Side-chain replacements in a minibinder against a Rhodococcus protein

The target was a DUF3168 domain-containing protein from Rhodococcus.

Target sequence: MNITQYKQQIVDELEAIGVTVFAGGMRKQAPPYVQLYPAQNYIDVVKTTIGKNDFNIMVTFNLSIIAGPEDKDSTLDHLNSLTSKCLFVVKELDDVQVTSFVAVDQNGGRLLASNIAFSNTLNIQAVDL

Starting binder sequence: SLAEQKAARREAKSLAAEIARASLETVRRFARLQKERFGIDFSEAVRVHEEAPGDEERVSREWRRHLGGFNEDELRESRRLFREALAQ

Modelled complex:
Amino acid sequence: MNITQYKQQIVDELEAIGVTVFAGGMRKQAPPYVQLYPAQNYIDVVKTTIGKNDFNIMVTFNLSIIAGPEDKDSTLDHLNSLTSKCLFVVKELDDVQVTSFVAVDQNGGRLLASNIAFSNTLNIQAVDL
Amino acid sequence: SLAEQKAARREAKSLAAEIARASLETVRRFARLQKERFGIDFSEAVRVHEEAPGDEERVSREWRRHLGGFNEDELRESRRLFREALAQ
Repeated sequence: MNITQYKQQIVDELEAIGVTVFAGGMRKQAPPYVQLYPAQNYIDVVKTTIGKNDFNIMVTFNLSIIAGPEDKDSTLDHLNSLTSKCLFVVKELDDVQVTSFVAVDQNGGRLLASNIAFSNTLNIQAVDL
Repeated sequence: SLAEQKAARREAKSLAAEIARASLETVRRFARLQKERFGIDFSEAVRVHEEAPGDEERVSREWRRHLGGFNEDELRESRRLFREALAQ
């Protein structure tokens, strides 16, 4: 399985539980939504696995979860709920961490957001290229 | 499928945790058996175990970086080889 297929499987599982997910270029959208995007050090080649026909990579993504206006009382509960749903999808992957839980600036307003980082090992095979 | 990958991921994590709790001699025998069977060099994972024997999470994580690329059949064989290494 390649990185694109892996990414799409994460998107499909999130959408199956009712989470709106953007995994490519992001247009302006009203909250709530989730963006899936590469983390810093997106692709790490596992050098000890390099063979003639295959090798391993470790892929790290972020899920950026945008819940709504910071100043609305229900937004924190919505962000908690969205964060929990996303965690349920990725909980069995590697290095799962809620890396931030903050307000962000968007279009002259502040939105409450969280971020989940997670990793997974993929085997890249020559026959899959 | 994602379901098959989640199952393989769970087994890789379980096996890695068992390896991280094993003696260094068992881990070295396991790495030799893995190289003989699959041609894979686990020397970095063994080195992490040597350097941080009490740090089970660090050791387990390094084994997951390697085992996480295995399919269900490869993980089943790896578990068999680990049990062989334990029996020696």

All structures and outcomes here were predicted by computation, and none was checked by experiment.

The first mutant put valine in place of Gln5, which lay in the binder's first helix against the target's Met1. Predicted affinity was essentially unchanged. Valine still rested on Met1, while the binder's Glu44 and Arg65 gained contacts with the target's Lys47 and Thr121, respectively. Either side chain apparently served here. The starting design remained the reference, the best design so far, on which each new mutant was built.

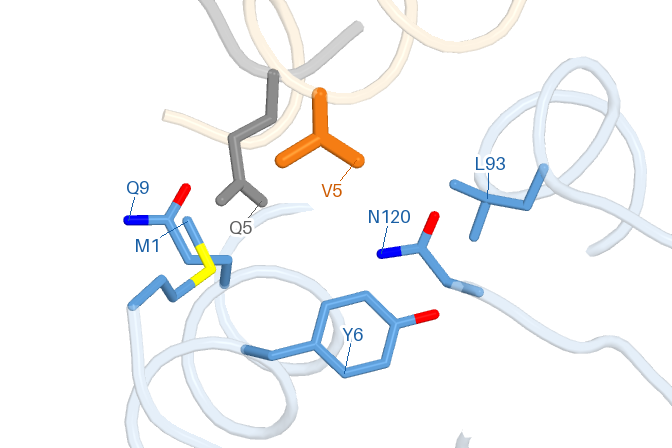
Valine (orange) in place of binder Gln5 (gray), with target residues including Met1, Tyr6 and Gln9 in blue. The close-ups each come from a single predicted structure, whose polar contacts are dashed; the description keeps to bonds found in a majority of the models.

Next came tryptophan in place of Arg65, in the binder's fourth helix. The arginine formed a salt bridge with the target's Asp44 and lay against its Val46 and Met58. This mutant was predicted to bind far more weakly, and it could not be placed reliably on the target. Arginine offers a charged tip on a flexible hydrocarbon stem, a combination that a rigid, neutral ring probably could not reproduce.

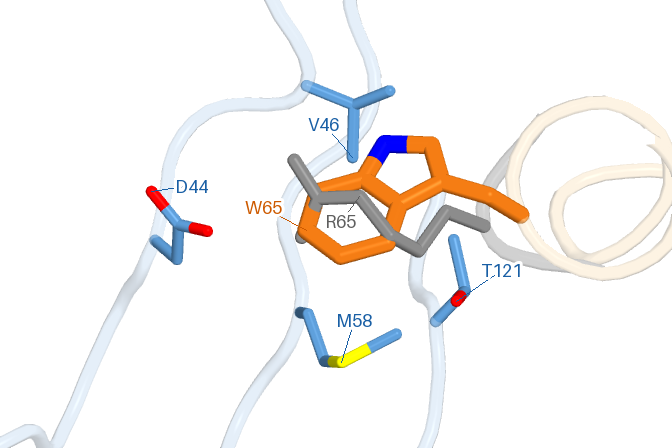
Tryptophan in place of binder Arg65, with target Asp44, Val46, Met58 and Thr121.

In the same helix, leucine went in place of Gly68, which only grazed the target's Thr121. The mutant came out far behind in the prediction, with no dependable binding arrangement. Having no side chain, glycine lets a helix approach another surface closely, and leucine may have needed more room than was available.

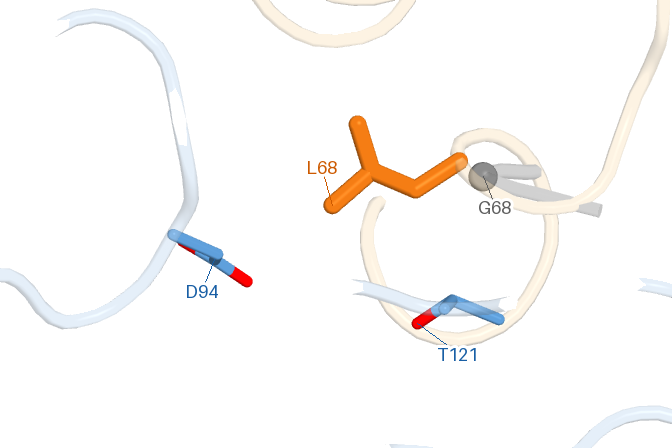
Leucine in place of binder Gly68, with target Asp94 and Thr121.

A double mutant had proline in place of Lys6, in the first helix, and serine in place of His66, in the fourth. The lysine formed a salt bridge with the target's Glu13. The histidine touched the target's Val46 and hydrogen-bonded to its Thr48 and the backbone of its Asn56. Predicted affinity decreased sharply, and the binder's position became uncertain. Proline tends to break helices, and serine has less reach than histidine, so either could have been responsible.

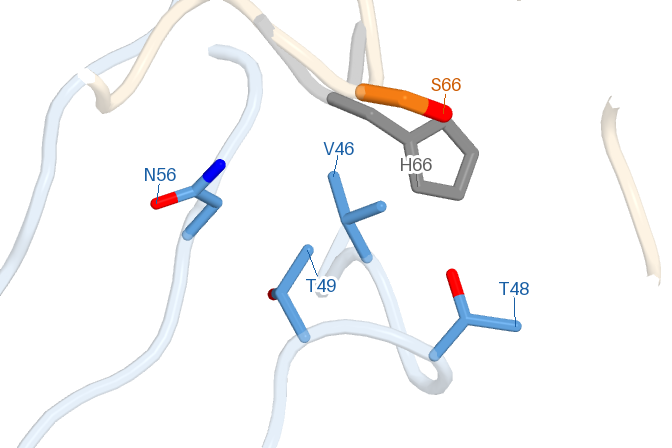
Serine in place of binder His66, overlaid on the reference pose, with target Val46, Thr48 and Asn56.

Serine in place of His66 was then paired with arginine in place of Leu2, a first-helix residue resting on the target's Gln9 and Glu13. By the model, this mutant was much less likely to bind, and no trustworthy complex emerged. The shared serine cast suspicion on the loss of histidine, although that replacement was never tested alone.

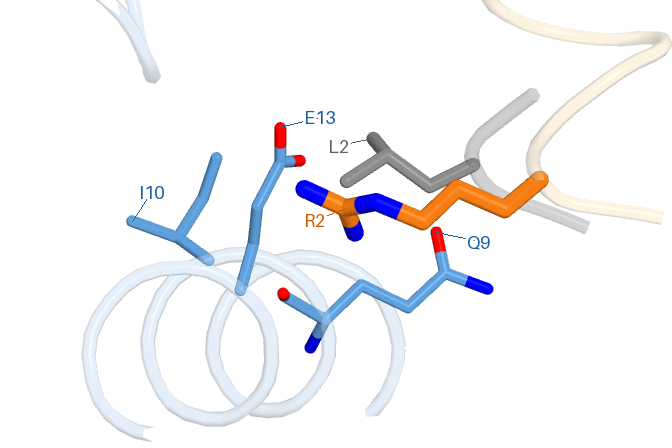
Arginine in place of binder Leu2, overlaid on the reference pose, with target Gln9, Ile10 and Glu13.

Another mutant combined aspartate in place of Glu4, a first-helix residue with no lasting target contact, and alanine in place of Gly68, beside the target's Thr121. It came out behind in the prediction, again without a reliable placement. A smaller penalty for alanine than for leucine fitted the idea of limited space at position 68, but aspartate, a poorer helix former than glutamate, might also have contributed.

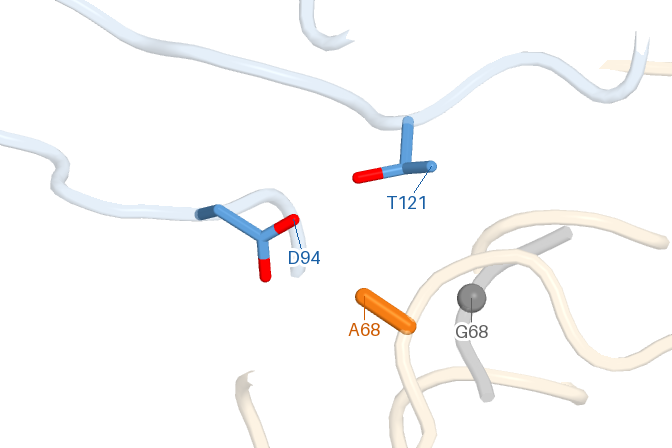
Alanine in place of binder Gly68, with target Asp94 and Thr121.

Phenylalanine in place of Leu2, against the target's Gln9 and Glu13, was tried with glutamate in place of Gln34, off the interface in the binder's second helix. Predicted affinity increased. The ring touched the same target residues as leucine had, and Glu34 made no steady contact. A broader hydrophobic face may have covered that patch better, though the contacts did not show which replacement helped. Both were carried forward in the new reference.

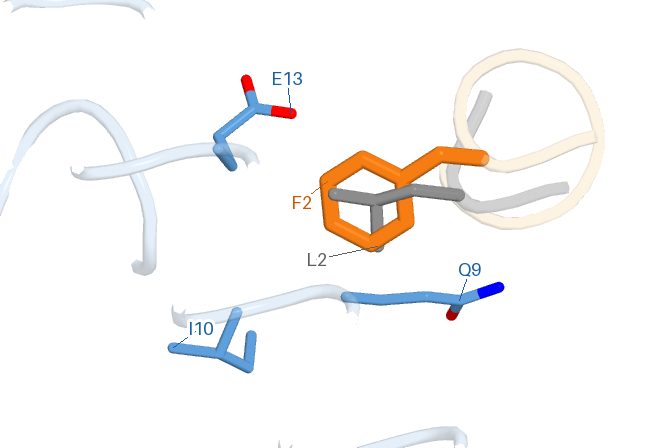
Phenylalanine in place of binder Leu2, with target Gln9, Ile10 and Glu13.

In the binder's fifth helix, glutamine went in place of Glu74, which had no regular partner on the target. The mutant was predicted to bind more weakly than the reference. Glutamine found no partner either, while the binder's Phe42 gained a contact with the target's Thr48. These contacts did not explain the loss.

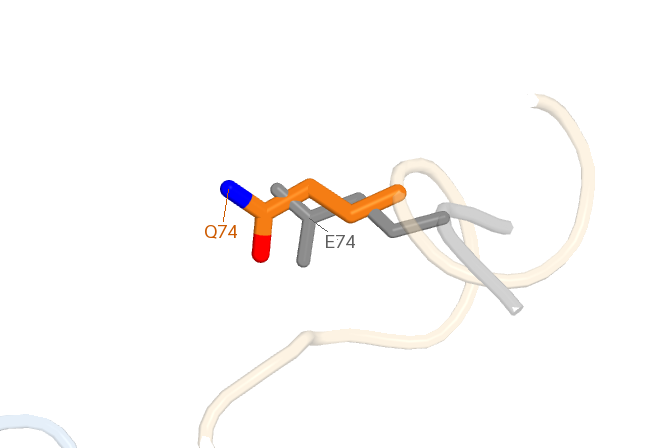
Glutamine in place of binder Glu74, with no target residue near enough to draw.

The next mutant carried arginine in place of Ile40, in a binder loop without steady target contact, and isoleucine in place of Arg64, in the fourth helix. Arg64 lay against the target's Asp94 and formed a salt bridge with it. Predicted affinity decreased. The new arginine merely brushed the target's Thr49, and the isoleucine scarcely reached its Asp94 and Thr121. Losing the salt bridge was a plausible cause, though the replacements were not separated.

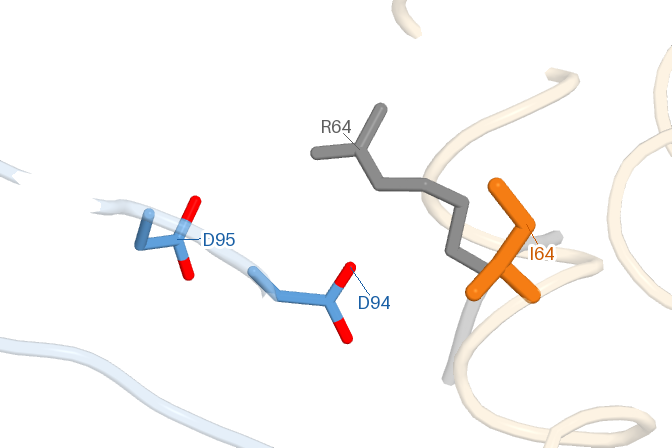
Isoleucine in place of binder Arg64, with target Asp94 and Asp95.

Lysine in place of Glu44 reversed a charge in the binder's third helix, where the glutamate leaned on the target's Thr48. The model made this mutant less likely to bind. Lysine kept that contact, but the binder's Arg64 lost its packing against the target's Asp94. The effect may therefore have been indirect, through a small shift in how the helices sat.

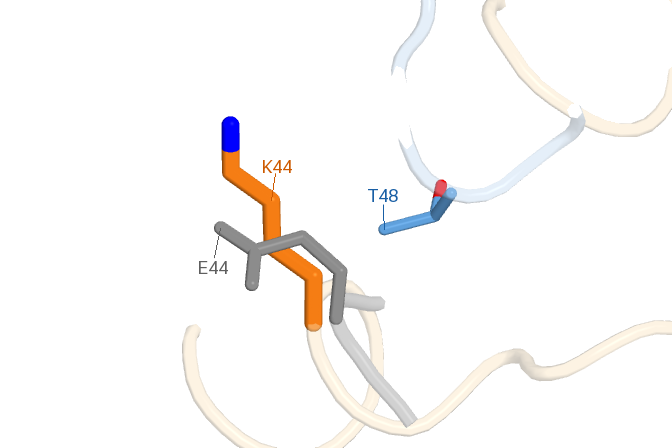
Lysine in place of binder Glu44, with target Thr48.

The first helix then received methionine in place of Arg10 and histidine in place of Lys13. The arginine lay along the target's Glu92 in a salt bridge, while the lysine lightly touched the target's Lys91, Glu92 and Leu93. In the prediction, the pair came out behind. Methionine still touched Glu92, and histidine hydrogen-bonded to that residue's backbone and rested on Leu93. These contacts probably did not repay the removal of positive charge beside an acidic loop.

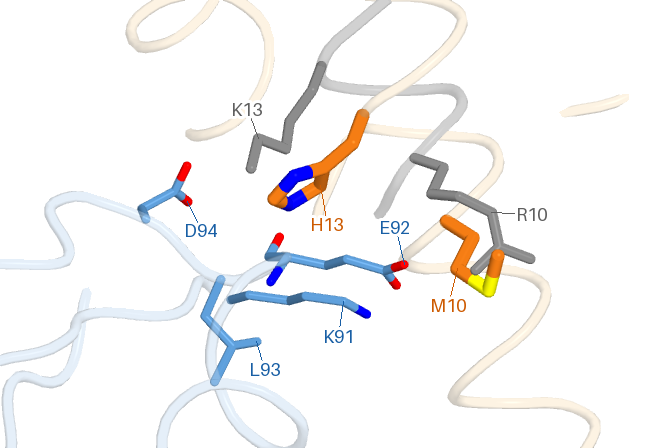
Methionine and histidine in place of binder Arg10 and Lys13, with target Lys91 through Asp94.

Methionine was next put in place of Lys6, the binder's salt-bridge partner for the target's Glu13. This mutant was predicted to bind more tightly and became the reference. The salt bridge was gone, and methionine settled against the target's Glu92 and Leu93. The binder's Phe2 now reached the target's Ile10, and binder Arg9 traded packing on target Leu93 for a hydrogen bond to the backbone of target Thr121. Binder Gln5 left target Met1. A flexible nonpolar chain seemed more useful here than an ion pair, whose benefit is often offset by the cost of shedding water.

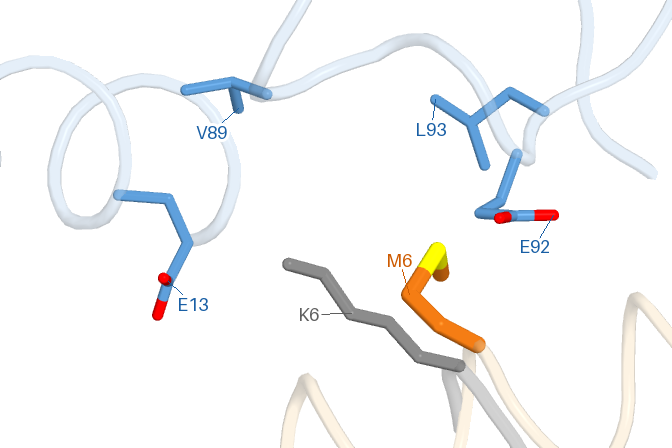
Methionine in place of binder Lys6, with target Glu13, Val89, Glu92 and Leu93.

One helical turn along, glutamate went in place of Arg9, which hydrogen-bonded to the target's Asn120 and the backbone of its Thr121. Predicted affinity decreased greatly. Glutamate kept the bond to Asn120 but lost the one to Thr121, and it sat close to the target's negatively charged Asp94. Repulsion between like charges probably added to the cost of the missing bond.

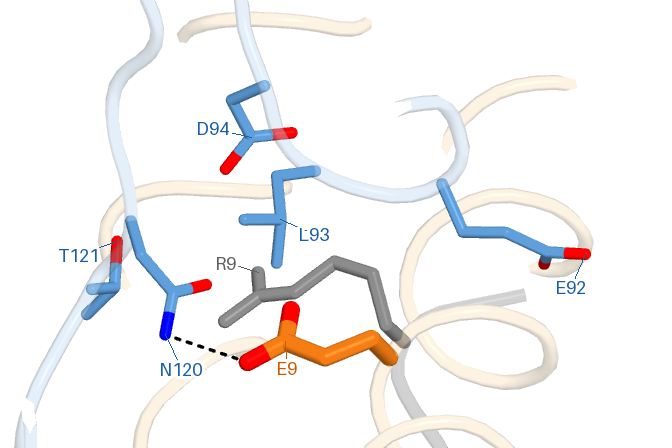
Glutamate in place of binder Arg9, with target Asp94, Asn120 and Thr121.

Glutamine in place of that same Arg9 was combined with tyrosine in place of Phe2, whose ring covered the target's Gln9, Ile10 and Glu13. The mutant was predicted to bind more weakly. Tyrosine kept those contacts and added the target's Val89, including a hydrogen bond to its backbone. Glutamine held the target's Asn120 but not its Thr121. Losing arginine may have outweighed anything tyrosine offered, with a neutral residue costing less than an acidic one, but tyrosine's own effect remained unknown.

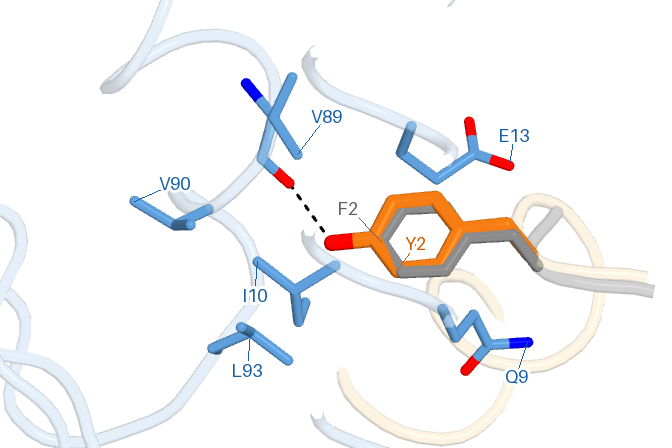
Tyrosine in place of binder Phe2, with target Gln9, Ile10, Glu13 and Val89.

Another pair was glycine in place of Gln5, by now hydrogen-bonded to the target's Gln9, and methionine in place of Arg65, which engaged the target's Asp44, Val46, Met58 and Asn56. It came out far behind in the prediction. Glycine made no steady contact, and methionine retained Val46 and the backbone bond with Asn56 but lost Asp44 and Met58. The binder's Arg61 and Arg64 also lost contacts with the target's Asp95. As with tryptophan, removing the charge at position 65 was a likely cause, although glycine could also have loosened the first helix.

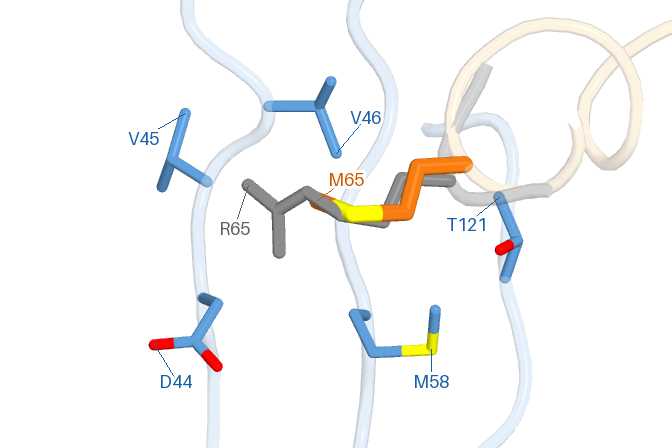
Methionine in place of binder Arg65, with target Asp44, Val46 and Met58.

Asparagine then went in place of Phe2, over the target's Gln9, Ile10 and Glu13. By the model, binding became far less likely. Asparagine only skimmed Gln9 and Glu13, and losses elsewhere included binder Met6's contact with target Leu93 and binder Arg9's bond to target Thr121. A large hydrophobic residue here appeared to help seat the first helix, which a short polar one could not do.

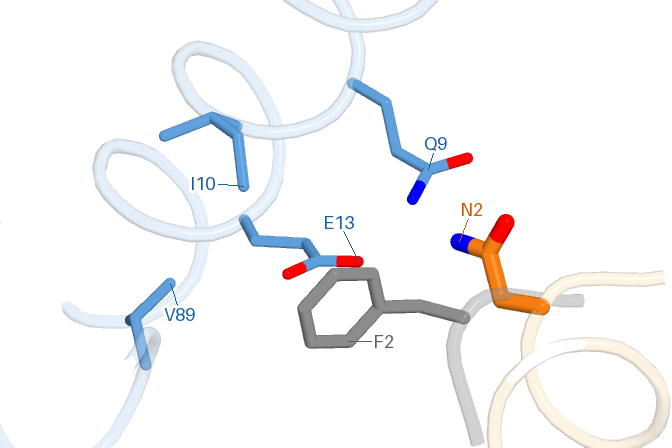
Asparagine in place of binder Phe2, with target Gln9, Ile10, Glu13 and Val89.

Serine in place of Gln5, the partner of the target's Gln9, came with tyrosine in place of Gly69, a binder loop residue just touching the target's Asn56, Thr121 and Asn123. Predicted affinity decreased steeply, and the complex had no well-defined arrangement. The ring may have crowded the target's strands, or the loop may have needed glycine's flexibility. A contribution from serine could not be excluded.

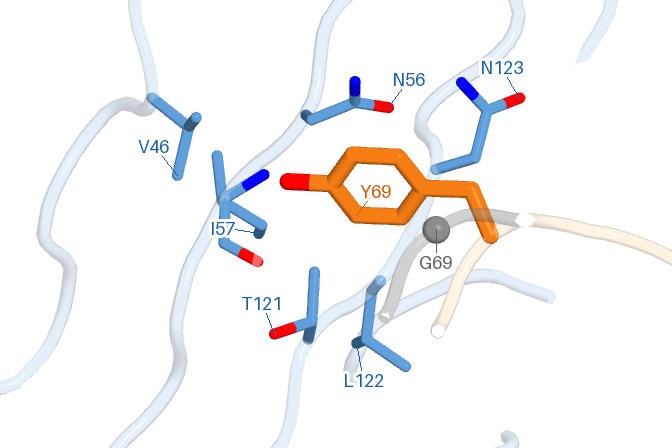
Tyrosine in place of binder Gly69, with target Asn56, Thr121 and Asn123.

Alanine in place of Pro53, in a binder loop, was tried with leucine in place of Ser78, in the fifth helix. Neither original residue consistently touched the target. The mutant came out ahead in the prediction and became the reference. The new residues also stayed off the interface, but contacts shifted elsewhere. Binder Lys13 bonded to the backbone of target Leu93, binder Phe42 met target Thr48, and binder Glu44 moved from there to target Lys47. Binder Arg65 let go of target Val46 and Asn56. A change in the binder's own packing might have been responsible, but the contacts gave no direct explanation and singled out neither replacement.

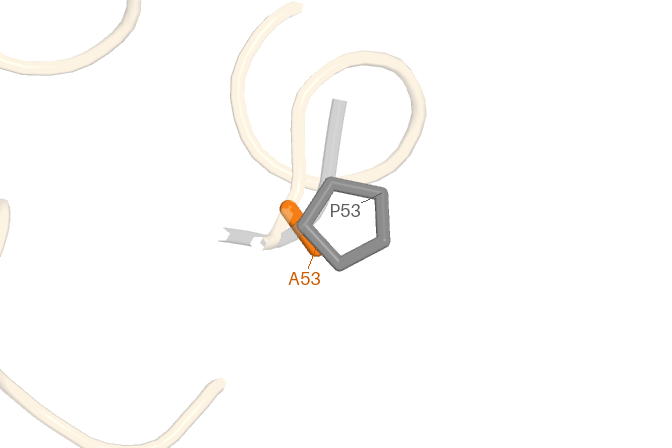
Alanine in place of binder Pro53, with no target residue near enough to draw.

That mutant was the best design overall and was predicted to bind far more tightly than the starting binder, with a confidently modelled interface. It carried phenylalanine in place of Leu2, methionine in place of Lys6, glutamate in place of Gln34, alanine in place of Pro53 and leucine in place of Ser78.

Final binder sequence: SFAEQMAARREAKSLAAEIARASLETVRRFARLEKERFGIDFSEAVRVHEEAAGDEERVSREWRRHLGGFNEDELRELRRLFREALAQ

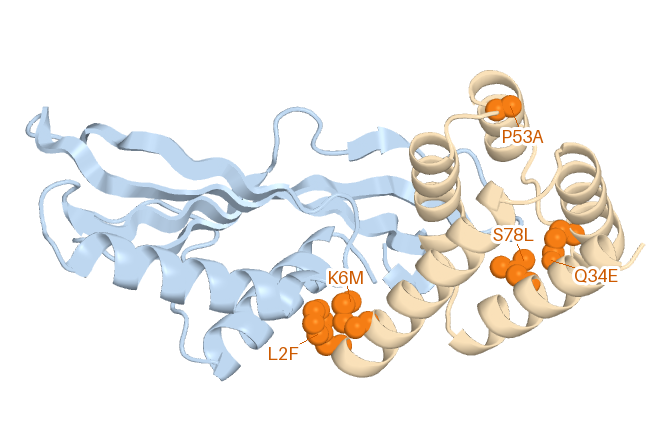
The final complex, with the target pale blue, the binder pale orange and side chains that differ from the start as orange spheres.

Taken together, the predictions favored an interface carried mainly by the binder's first and fourth helices. The first did best with hydrophobic residues near its start: phenylalanine at position 2 against the target's Gln9, Ile10, Glu13 and Val89, and methionine at position 6 against its Glu92 and Leu93. Further along, long basic side chains were favored. Binder Arg9 bonded to the target's Asn120 and Thr121, while binder Arg10 and Lys13, tested only together, met its Glu92.

On the fourth helix, the predictions favored arginine at position 65 for the target's Asp44 and Met58, and probably at position 64 for its Asp94. Binder His66, against the target's Val46 and Thr48, also seemed worth keeping, on evidence from double mutants alone. Binder Arg61 touched the target's Asp95 but was never varied.

The changes to avoid in the binder, by these predictions, were a short polar residue at position 2, an acidic one at 9, lysine at 44, glutamine at 74, loss of the interface arginines, and added bulk at Gly68 and perhaps Gly69, where the binder appeared to need a close approach to the target.